A helical minibinder against a Parcubacteria ribonuclease

The target was a ribonuclease from the Parcubacteria group, or possibly one domain of it. Its site was a mostly helical surface, with a hydrophobic patch flanked by arginines. Every structure here was predicted, and every binding outcome was inferred from those structures rather than measured.

The target sequence was: MRTHAPKYFVGIDEVGRGPLAGPVAVGALAATPAVVRQFRSIKESKQLSPEARERWYARISLARVDGLRFAASFVSANVIDRKGIVFAIRLALMRSLKKLKVSPNSCTVLLDGGLYAPKAYERQKTIIHGDAKKTVIAMASVVAKVLRDRKMVRLDKKYPHYGFRAHKGYGTKAHYRALKKHGFSPFHRRSFLKKYKVEP

The starting binder, 88 residues long, was: MTAEEFLKKKIREYGKSGKLSKETKEDRKFLIEKFKNPGKPEKFRKKLLEIVKEQLKDAGFEEDEKLAEKIVKALMELGKKLVKEDKK

This is the structural model for those sequences.
Amino acid sequence: MRTHAPKYFVGIDEVGRGPLAGPVAVGALAATPAVVRQFRSIKESKQLSPEARERWYARISLARVDGLRFAASFVSANVIDRKGIVFAIRLALMRSLKKLKVSPNSCTVLLDGGLYAPKAYERQKTIIHGDAKKTVIAMASVVAKVLRDRKMVRLDKKYPHYGFRAHKGYGTKAHYRALKKHGFSPFHRRSFLKKYKVEP
Amino acid sequence: MTAEEFLKKKIREYGKSGKLSKETKEDRKFLIEKFKNPGKPEKFRKKLLEIVKEQLKDAGFEEDEKLAEKIVKALMELGKKLVKEDKK
Repeated sequence: MRTHAPKYFVGIDEVGRGPLAGPVAVGALAATPAVVRQFRSIKESKQLSPEARERWYARISLARVDGLRFAASFVSANVIDRKGIVFAIRLALMRSLKKLKVSPNSCTVLLDGGLYAPKAYERQKTIIHGDAKKTVIAMASVVAKVLRDRKMVRLDKKYPHYGFRAHKGYGTKAHYRALKKHGFSPFHRRSFLKKYKVEP
Repeated sequence: MTAEEFLKKKIREYGKSGKLSKETKEDRKFLIEKFKNPGKPEKFRKKLLEIVKEQLKDAGFEEDEKLAEKIVKALMELGKKLVKEDKK
């Protein structure tokens, strides 16, 4: 714990880098140190059941009465195909940070994995496995995961034979079987599937 | 099921006493903490309304100001009840 904590910690994490379909998302979350401490028991989103993630998301949402802010931004499969996954994640990150409306001078940004904030956020730290190590990153990861999963469930209603509700667009055996049978939807990342042959 | 029915069901479940799961007890405790010292009531209510509107939008429901207001009223009543019961 620092002797002069920032007004806000900002946590950042991405979800949906690996799926064959759907958008990639970046979640960003700003909270005071006091609010972050209220969540110290949160586990990384991958270790939470879907029901547990929804309960934590509800708590995070309610903590906005104490000044917590969050945003998530989504970049489509089409943009991923045209510009690449690294560009898409960067774009979503910048959009989510902008939506938080937190001054770079008032915060310390903590980012998962290999993510970086713009230079204006002079106090920033990128942390390998950050969603397991830093509460505010775990909170951002829950936000991103819940919101992306909800988008994939809605997509399943529109394109019900790919199994998006279950696999969230990831390359499971069931997903590949559906691709063989039904071909690509408009939401598939064709660039991720270059070697895959779709029969008419 | 309508968005109103879904959210009312959730609010009723958090307001129940008796046999509660560990997870529901933790959720009630968190609610009590947030309503215990809300600060200025008008500012608190306005923030709750904003939160409810965003949750409805994120869940895929059409924007409905009247529904959001009803949910906020129910949450305020629940919060007051839970804080009062917690003082016993």

From binder helix 2, Phe30 lay against target Phe39, Arg59 and Leu62, while Glu26 and Asp27 paired with target Arg59. Binder helix 3 covered target Val65 and ran on to polar contacts with target Tyr57, Ser61 and Arg64. Each mutant was built on, and compared with, the best design so far, called the baseline.

With p.Phe30Trp and p.Glu33Tyr introduced together, the baseline was predicted to remain the better binder. The mutant could not be placed reliably on the target. Tryptophan may have been too large for the space among target Phe39, Arg59 and Leu62, but replacing binder Glu33, which only grazed target Gln38, could also have contributed.

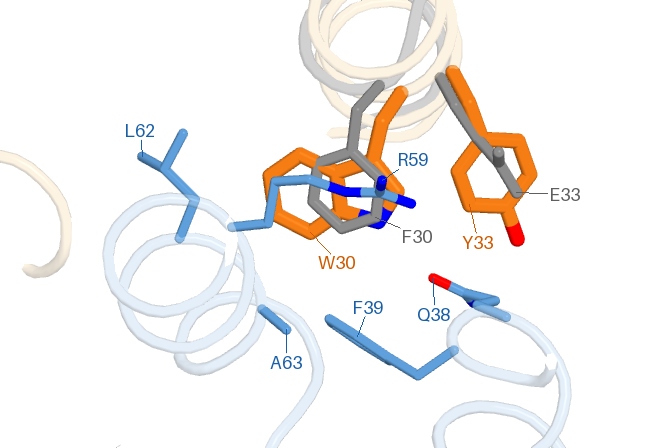
Mutations p.Phe30Trp and p.Glu33Tyr, with old side chains gray, new ones orange, and target Gln38, Phe39, Arg59, Leu62 and Ala63 blue. Only one of the repeated predictions is pictured each time, with dashes for its possible hydrogen bonds; the description keeps to bonds found in a majority of the models.

The mutant carrying p.Glu33Leu and p.Lys47Arg was expected to be far less able to bind. Binder Lys47 had rested on target Val65, and arginine kept its charge while adding a broader tip. Leucine removed an acid at the rim. No dependable complex emerged, and the old contacts did not explain so large a loss.

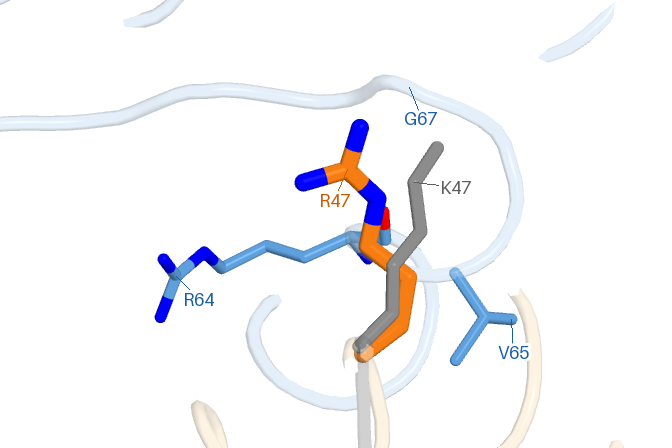
Mutation p.Lys47Arg, overlaid on the earlier pose, near target Arg64, Val65 and Gly67.

Modelling estimated that p.Asp27Leu with p.Ile51Ser greatly diminished binding. Leucine could not reproduce the salt bridge from binder Asp27 to target Arg59, and serine offered little of the surface that binder Ile51 had laid against target Ser61, Leu62 and Arg64. Either loss might explain why the binder's position became uncertain.

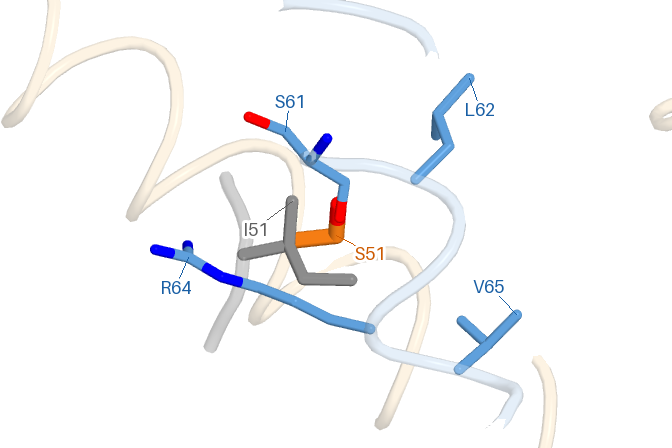
Mutation p.Ile51Ser beside target Ser61, Leu62, Arg64 and Val65.

For p.Phe30Arg alone, the prediction was a large loss of affinity, with no well-defined complex. The binder's ring had sat among target Phe39, Leu62 and Arg59. Arginine probably failed twice over, giving up aromatic packing and bringing positive charge next to a target arginine.

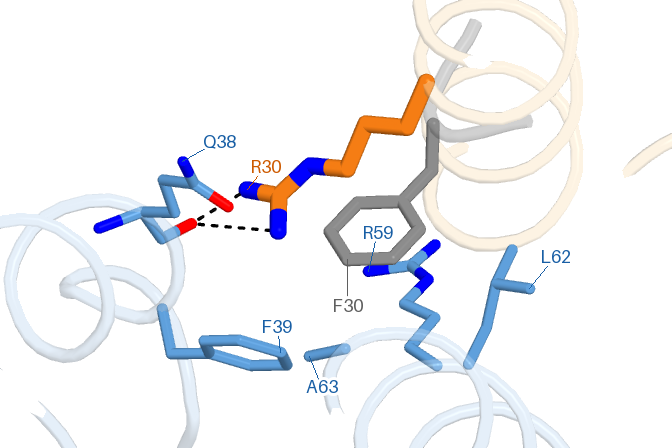
Mutation p.Phe30Arg among target Gln38, Phe39, Arg59, Leu62 and Ala63.

With p.Glu33Arg and p.Gly60Lys, the binder was predicted to grip far worse. Binder Glu33 and the loop residue Gly60 had only brushed target Gln38 and Arg154, respectively, and the new contacts could not be trusted. Added positive charge facing an arginine-rich surface was one plausible cause, and losing a flexible glycine was another.

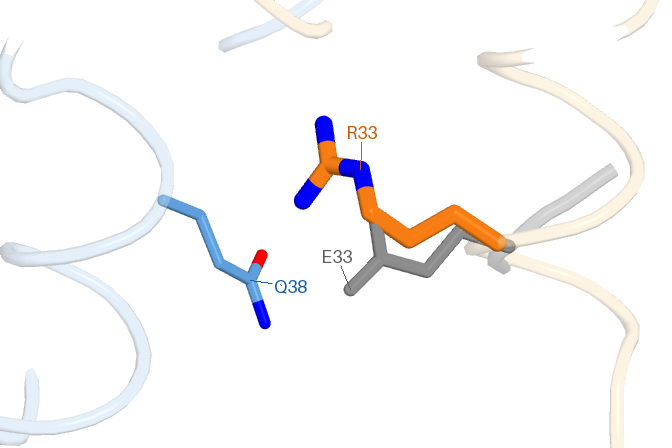
Mutation p.Glu33Arg, overlaid on the earlier pose, near target Gln38.

Against p.Glu23Ala combined with p.Ala59Thr, the baseline was computed to bind better. The first mutation removed a glutamate lying along target Arg55. The second put a branched side chain into helix 3, where alanine had skimmed target Arg150 and Arg154. The docking was uncertain, and the two effects could not be separated.

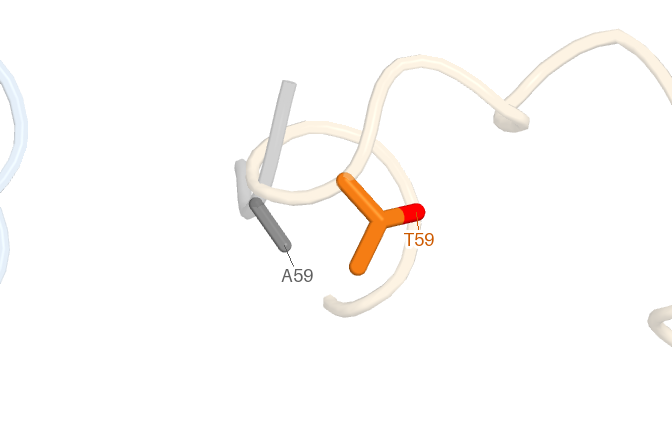
Mutation p.Ala59Thr, overlaid on the earlier pose, with no target residue close enough to draw.

Combining p.Glu26Asp and p.Ile51Val was expected to leave the binder about as able to bind as before. The shorter acid lost its salt bridge to target Arg59, and valine kept target Arg64 but let go of Ser61 and Leu62. Perhaps in compensation, target Arg64 gained packing from binder Glu54 and a salt bridge from binder Asp58. The baseline stayed unchanged.

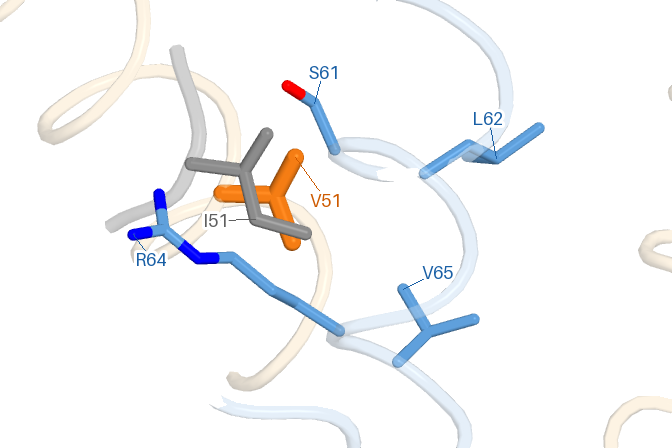
Mutation p.Ile51Val beside target Ser61, Leu62, Arg64 and Val65.

The model estimated that p.Asp27Tyr sharply reduced binding, and it gave no convincing pose. Binder Asp27 had touched target Arg55 and paired with target Arg59. This single mutation suggested that a small acid suited the space by those arginines, although lost charge and added bulk could both have mattered.

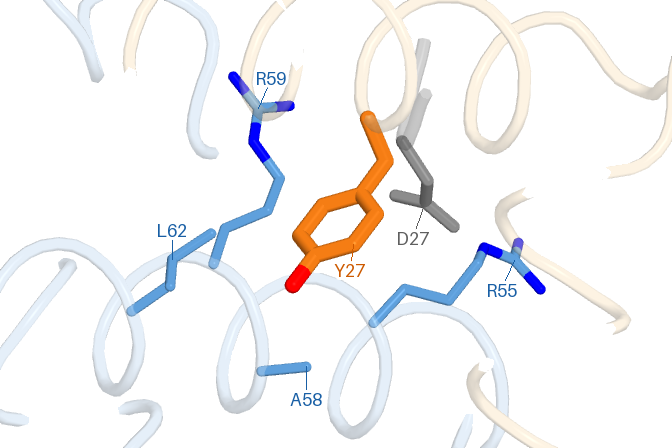
Mutation p.Asp27Tyr with target Arg55, Ala58, Arg59 and Leu62.

On its own, p.Glu26Asp gave roughly unchanged predicted affinity and was not kept. The aspartate again scarcely reached target Arg59. The salt bridge from binder position 26 therefore looked dispensable, even though neighbouring Asp27, paired with the same arginine, had been so sensitive.

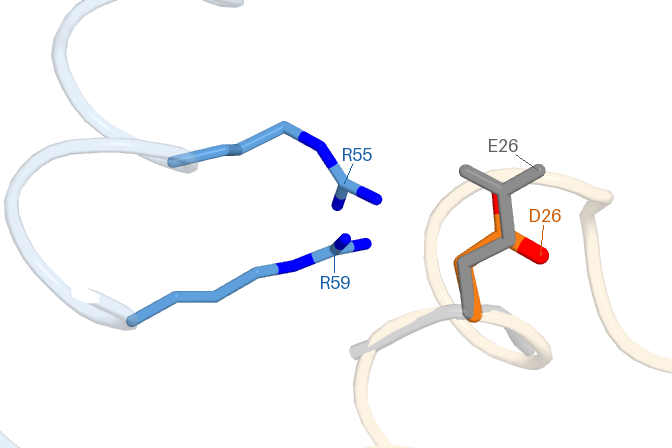
Mutation p.Glu26Asp near target Arg55 and Arg59.

With p.Glu33Phe and p.Glu50Ser, the modelled grip was far weaker. These binder glutamates had made only glancing contact with target Gln38 and Arg64, respectively, and the mutant had no reliable placement. Contacts did not explain the result, though removing both acids may have weakened long-range attraction to the basic site.

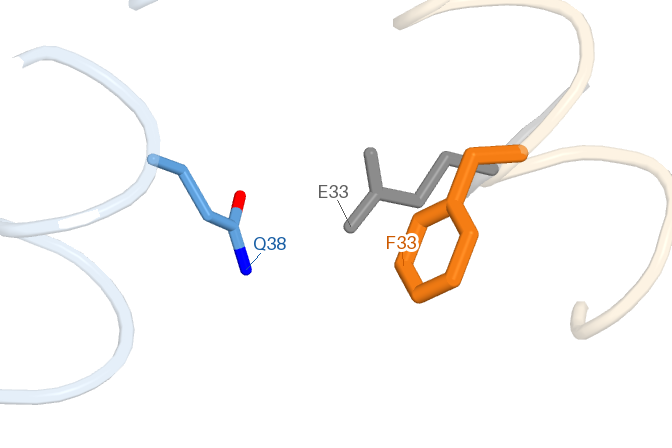
Mutation p.Glu33Phe near target Gln38.

When p.Leu31Glu was introduced, the baseline was predicted to be much the better binder. Binder Leu31 had leaned on target Leu62. Burying a carboxylate against that leucine would probably be costly, consistent with the mutant finding no clear position on the target.

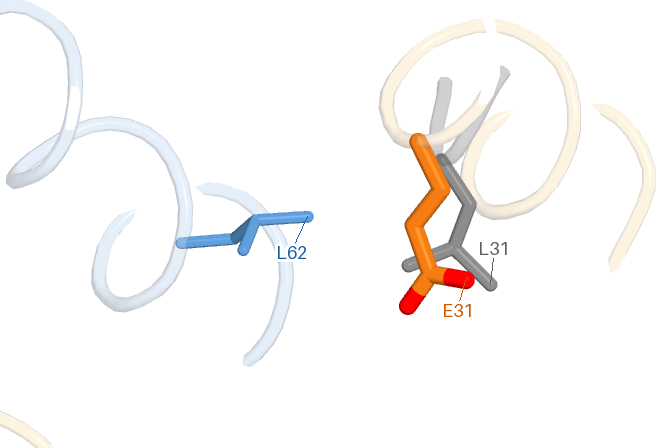
Mutation p.Leu31Glu, overlaid on the earlier pose, beside target Leu62.

The p.Asp58Glu mutant was expected to be better able to bind, and it became the baseline. Glutamate kept the aspartate's packing against target Leu147 and its backbone hydrogen bond with target Arg154. It gave up a hydrogen bond to target Tyr57 but added packing on target Arg150 and a salt bridge to Arg154. The extra methylene apparently carried the charge within reach of a partner.

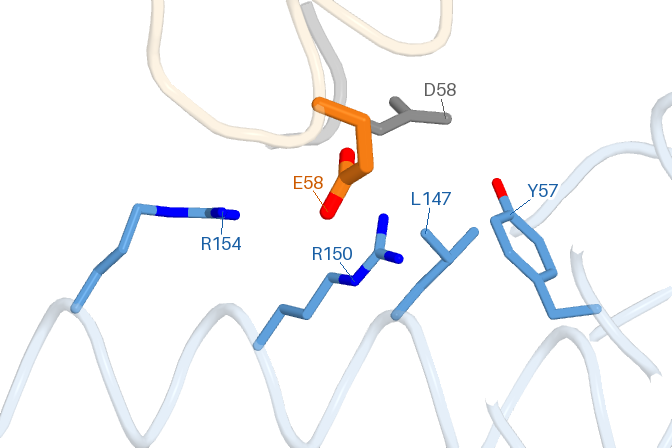
Mutation p.Asp58Glu with target Tyr57, Leu147, Arg150 and Arg154.

The calculation estimated that p.Glu33Leu with p.Lys34Ile greatly weakened binding, leaving the complex poorly defined. Binder Lys34 had hydrogen-bonded to target Gln38, lain across target Leu62 and Ala63, and paired with target Asp66. Isoleucine could supply neither polar interaction, a likely cost, although the neighbouring mutation may have shared the blame.

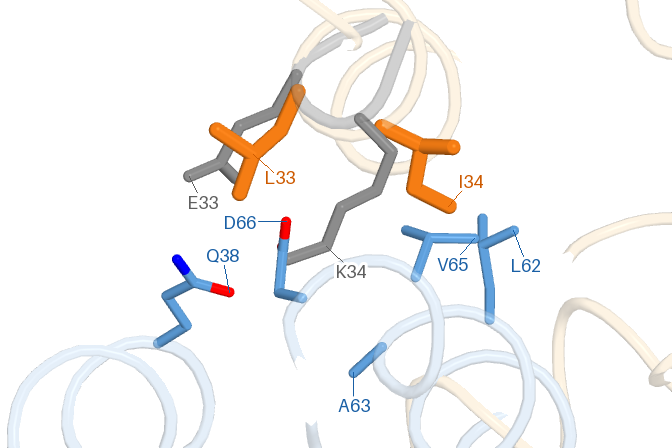
Mutations p.Lys34Ile and p.Glu33Leu, overlaid on the earlier pose, with target Gln38, Leu62, Ala63, Val65 and Asp66.

For p.Glu23Ala with p.Asp27Glu, predicted affinity fell steeply, and no trustworthy pose remained. In this baseline, binder Asp27 bridged target Arg55 and Arg59, while binder Glu23 rested against the former. Keeping a negative charge at position 27 was not enough. Its length may have mattered, or the loss of Glu23, which had also featured in an earlier losing pair.

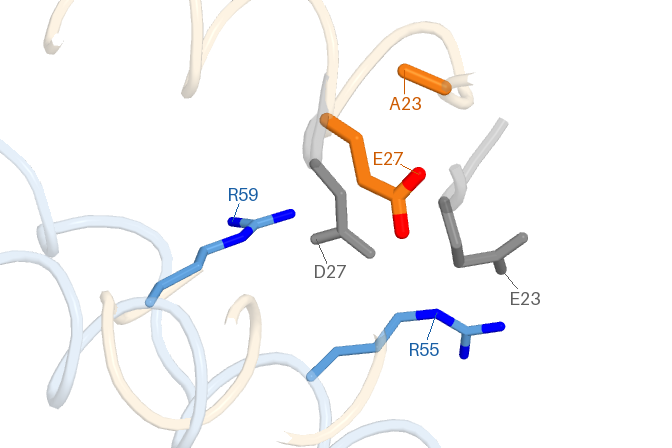
Mutations p.Asp27Glu and p.Glu23Ala, overlaid on the earlier pose, near target Arg55 and Arg59.

With p.Ile51Val and p.Gln55Asn, the binder was predicted to grip better, and both joined Glu58 in the baseline. Each shorter side chain actually touched less: valine retained only target Arg64, and asparagine lost the hydrogen bond to target Ser61. Binder Glu58, however, traded its backbone hydrogen bond with target Arg154 for a hydrogen bond to target Tyr57, a salt bridge to Arg64 and packing against Phe70. Trimming helix 3 may have let it settle differently. Valine had appeared neutral earlier, but in another background, so neither mutation could take sole credit.

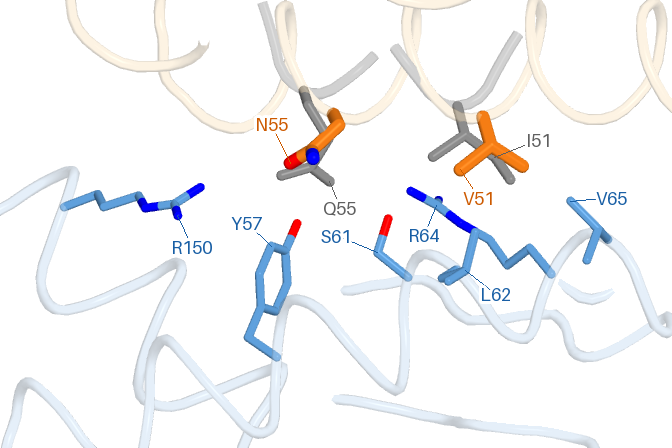
Mutations p.Ile51Val and p.Gln55Asn with target Tyr57, Ser61, Leu62, Arg64, Val65 and Arg150.

Set against p.Thr24Asn with p.Phe30Arg, the baseline was computed to bind far better. Binder Thr24 had hardly met target Arg55, whereas Phe30 still nestled among target Phe39, Arg59 and Leu62. The mutant's placement was unreliable, as with the arginine alone, so losing the ring was probably sufficient.

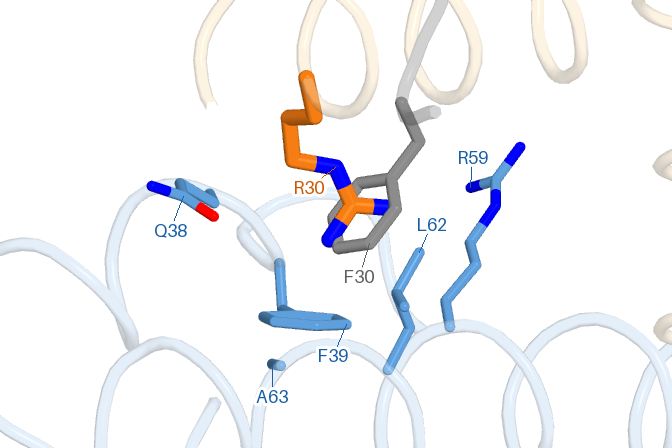
Mutation p.Phe30Arg with target Gln38, Phe39, Arg59, Leu62 and Ala63.

The mutant carrying p.Ala3Leu and p.Ala59Ser was expected to be far better able to bind, and both mutations were kept. Binder Ala3 had made no consistent contact, but leucine reached target Ala58 and Ser61. Nearby, binder Met1 engaged target Glu54, and binder Phe6 met target Ala58. Serine hydrogen-bonded to target Arg150, which alanine had merely grazed. Recruiting helix 1 and adding that bond apparently outweighed losing binder Glu26's salt bridge to target Arg59 and binder Lys34's packing against target Leu62. Neither mutation was tested alone.

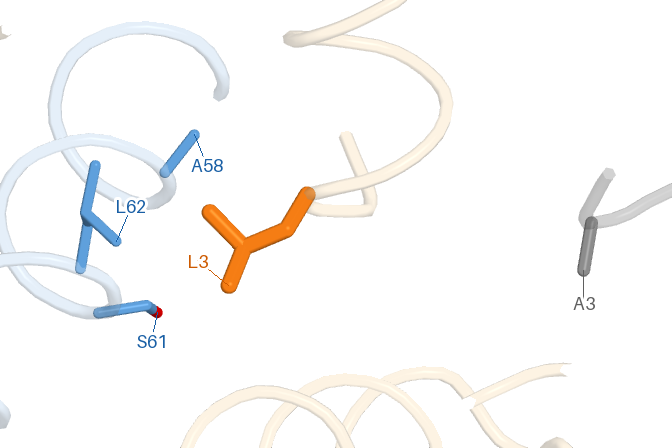
Mutation p.Ala3Leu, with the old binder overlaid on the new pose, beside target Ala58, Ser61 and Leu62.

Modelling estimated that p.Glu33Lys with p.Lys47Phe severely diminished binding. Binder Glu33 and Lys47 had only light contact with target Gln38 and Val65, respectively, so the old interface explained little, and no credible new one emerged. Charge reversal or a bulky ring at the rim could have been responsible.

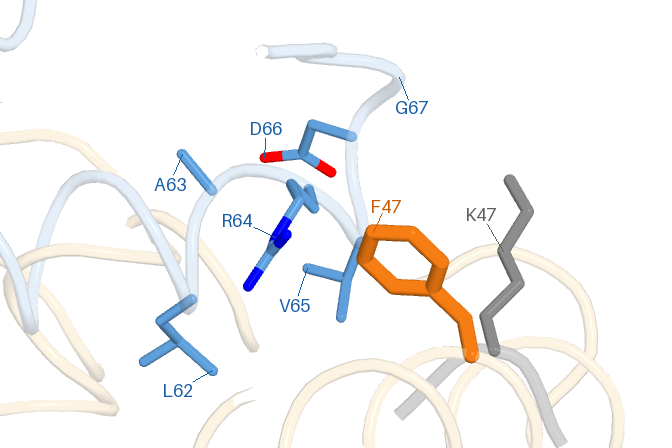
Mutation p.Lys47Phe, overlaid on the earlier pose, beside the target stretch from Leu62 to Gly67.

The best design carried p.Ala3Leu, p.Ile51Val, p.Gln55Asn, p.Asp58Glu and p.Ala59Ser. It was predicted to bind far better than the start, with a confidently modelled interface.

Its sequence was: MTLEEFLKKKIREYGKSGKLSKETKEDRKFLIEKFKNPGKPEKFRKKLLEVVKENLKESGFEEDEKLAEKIVKALMELGKKLVKEDKK

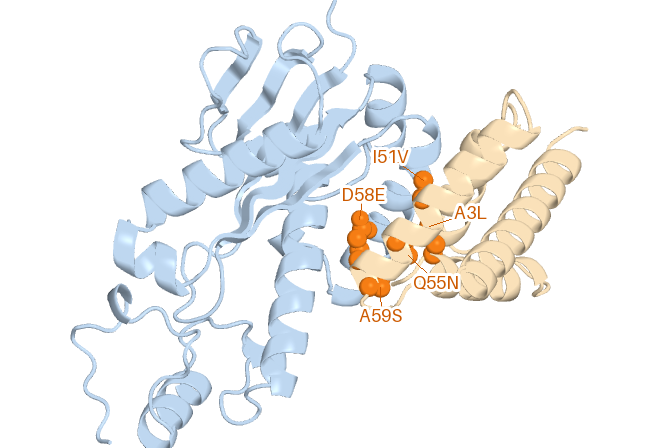
The whole final complex, with the target pale blue, the binder pale orange and side chains differing from the start as orange spheres.

Overall, the predictions favored a hydrophobic centre edged with acids. On the binder, that meant phenylalanine at 30 and leucine at 31 by target Leu62, with Phe44 and Leu48 over target Val65. It also meant a short acid at 27 for target Arg55 and Arg59, and lysine at 34 for target Gln38 and Asp66. The longer acid at binder position 58 was the only improvement isolated, and it finished against target Tyr57, Arg64, Phe70 and Arg150. The others came in pairs: compact Val51 with Asn55, which hydrogen-bonded to target Ser61 in the final complex, and hydrophobic Leu3 with a small hydroxyl at 59.

The predictions disfavored arginine at binder position 30, glutamate at 31 and bulky neutral replacements for Asp27, while tolerating a shorter acid at 26. Every mutant that removed a binder acid fared worse, including all those at Glu33, although that residue was never changed alone. What this arginine-rich site appeared to favor was a binder that kept its negative charge around the hydrophobic patch and out of it.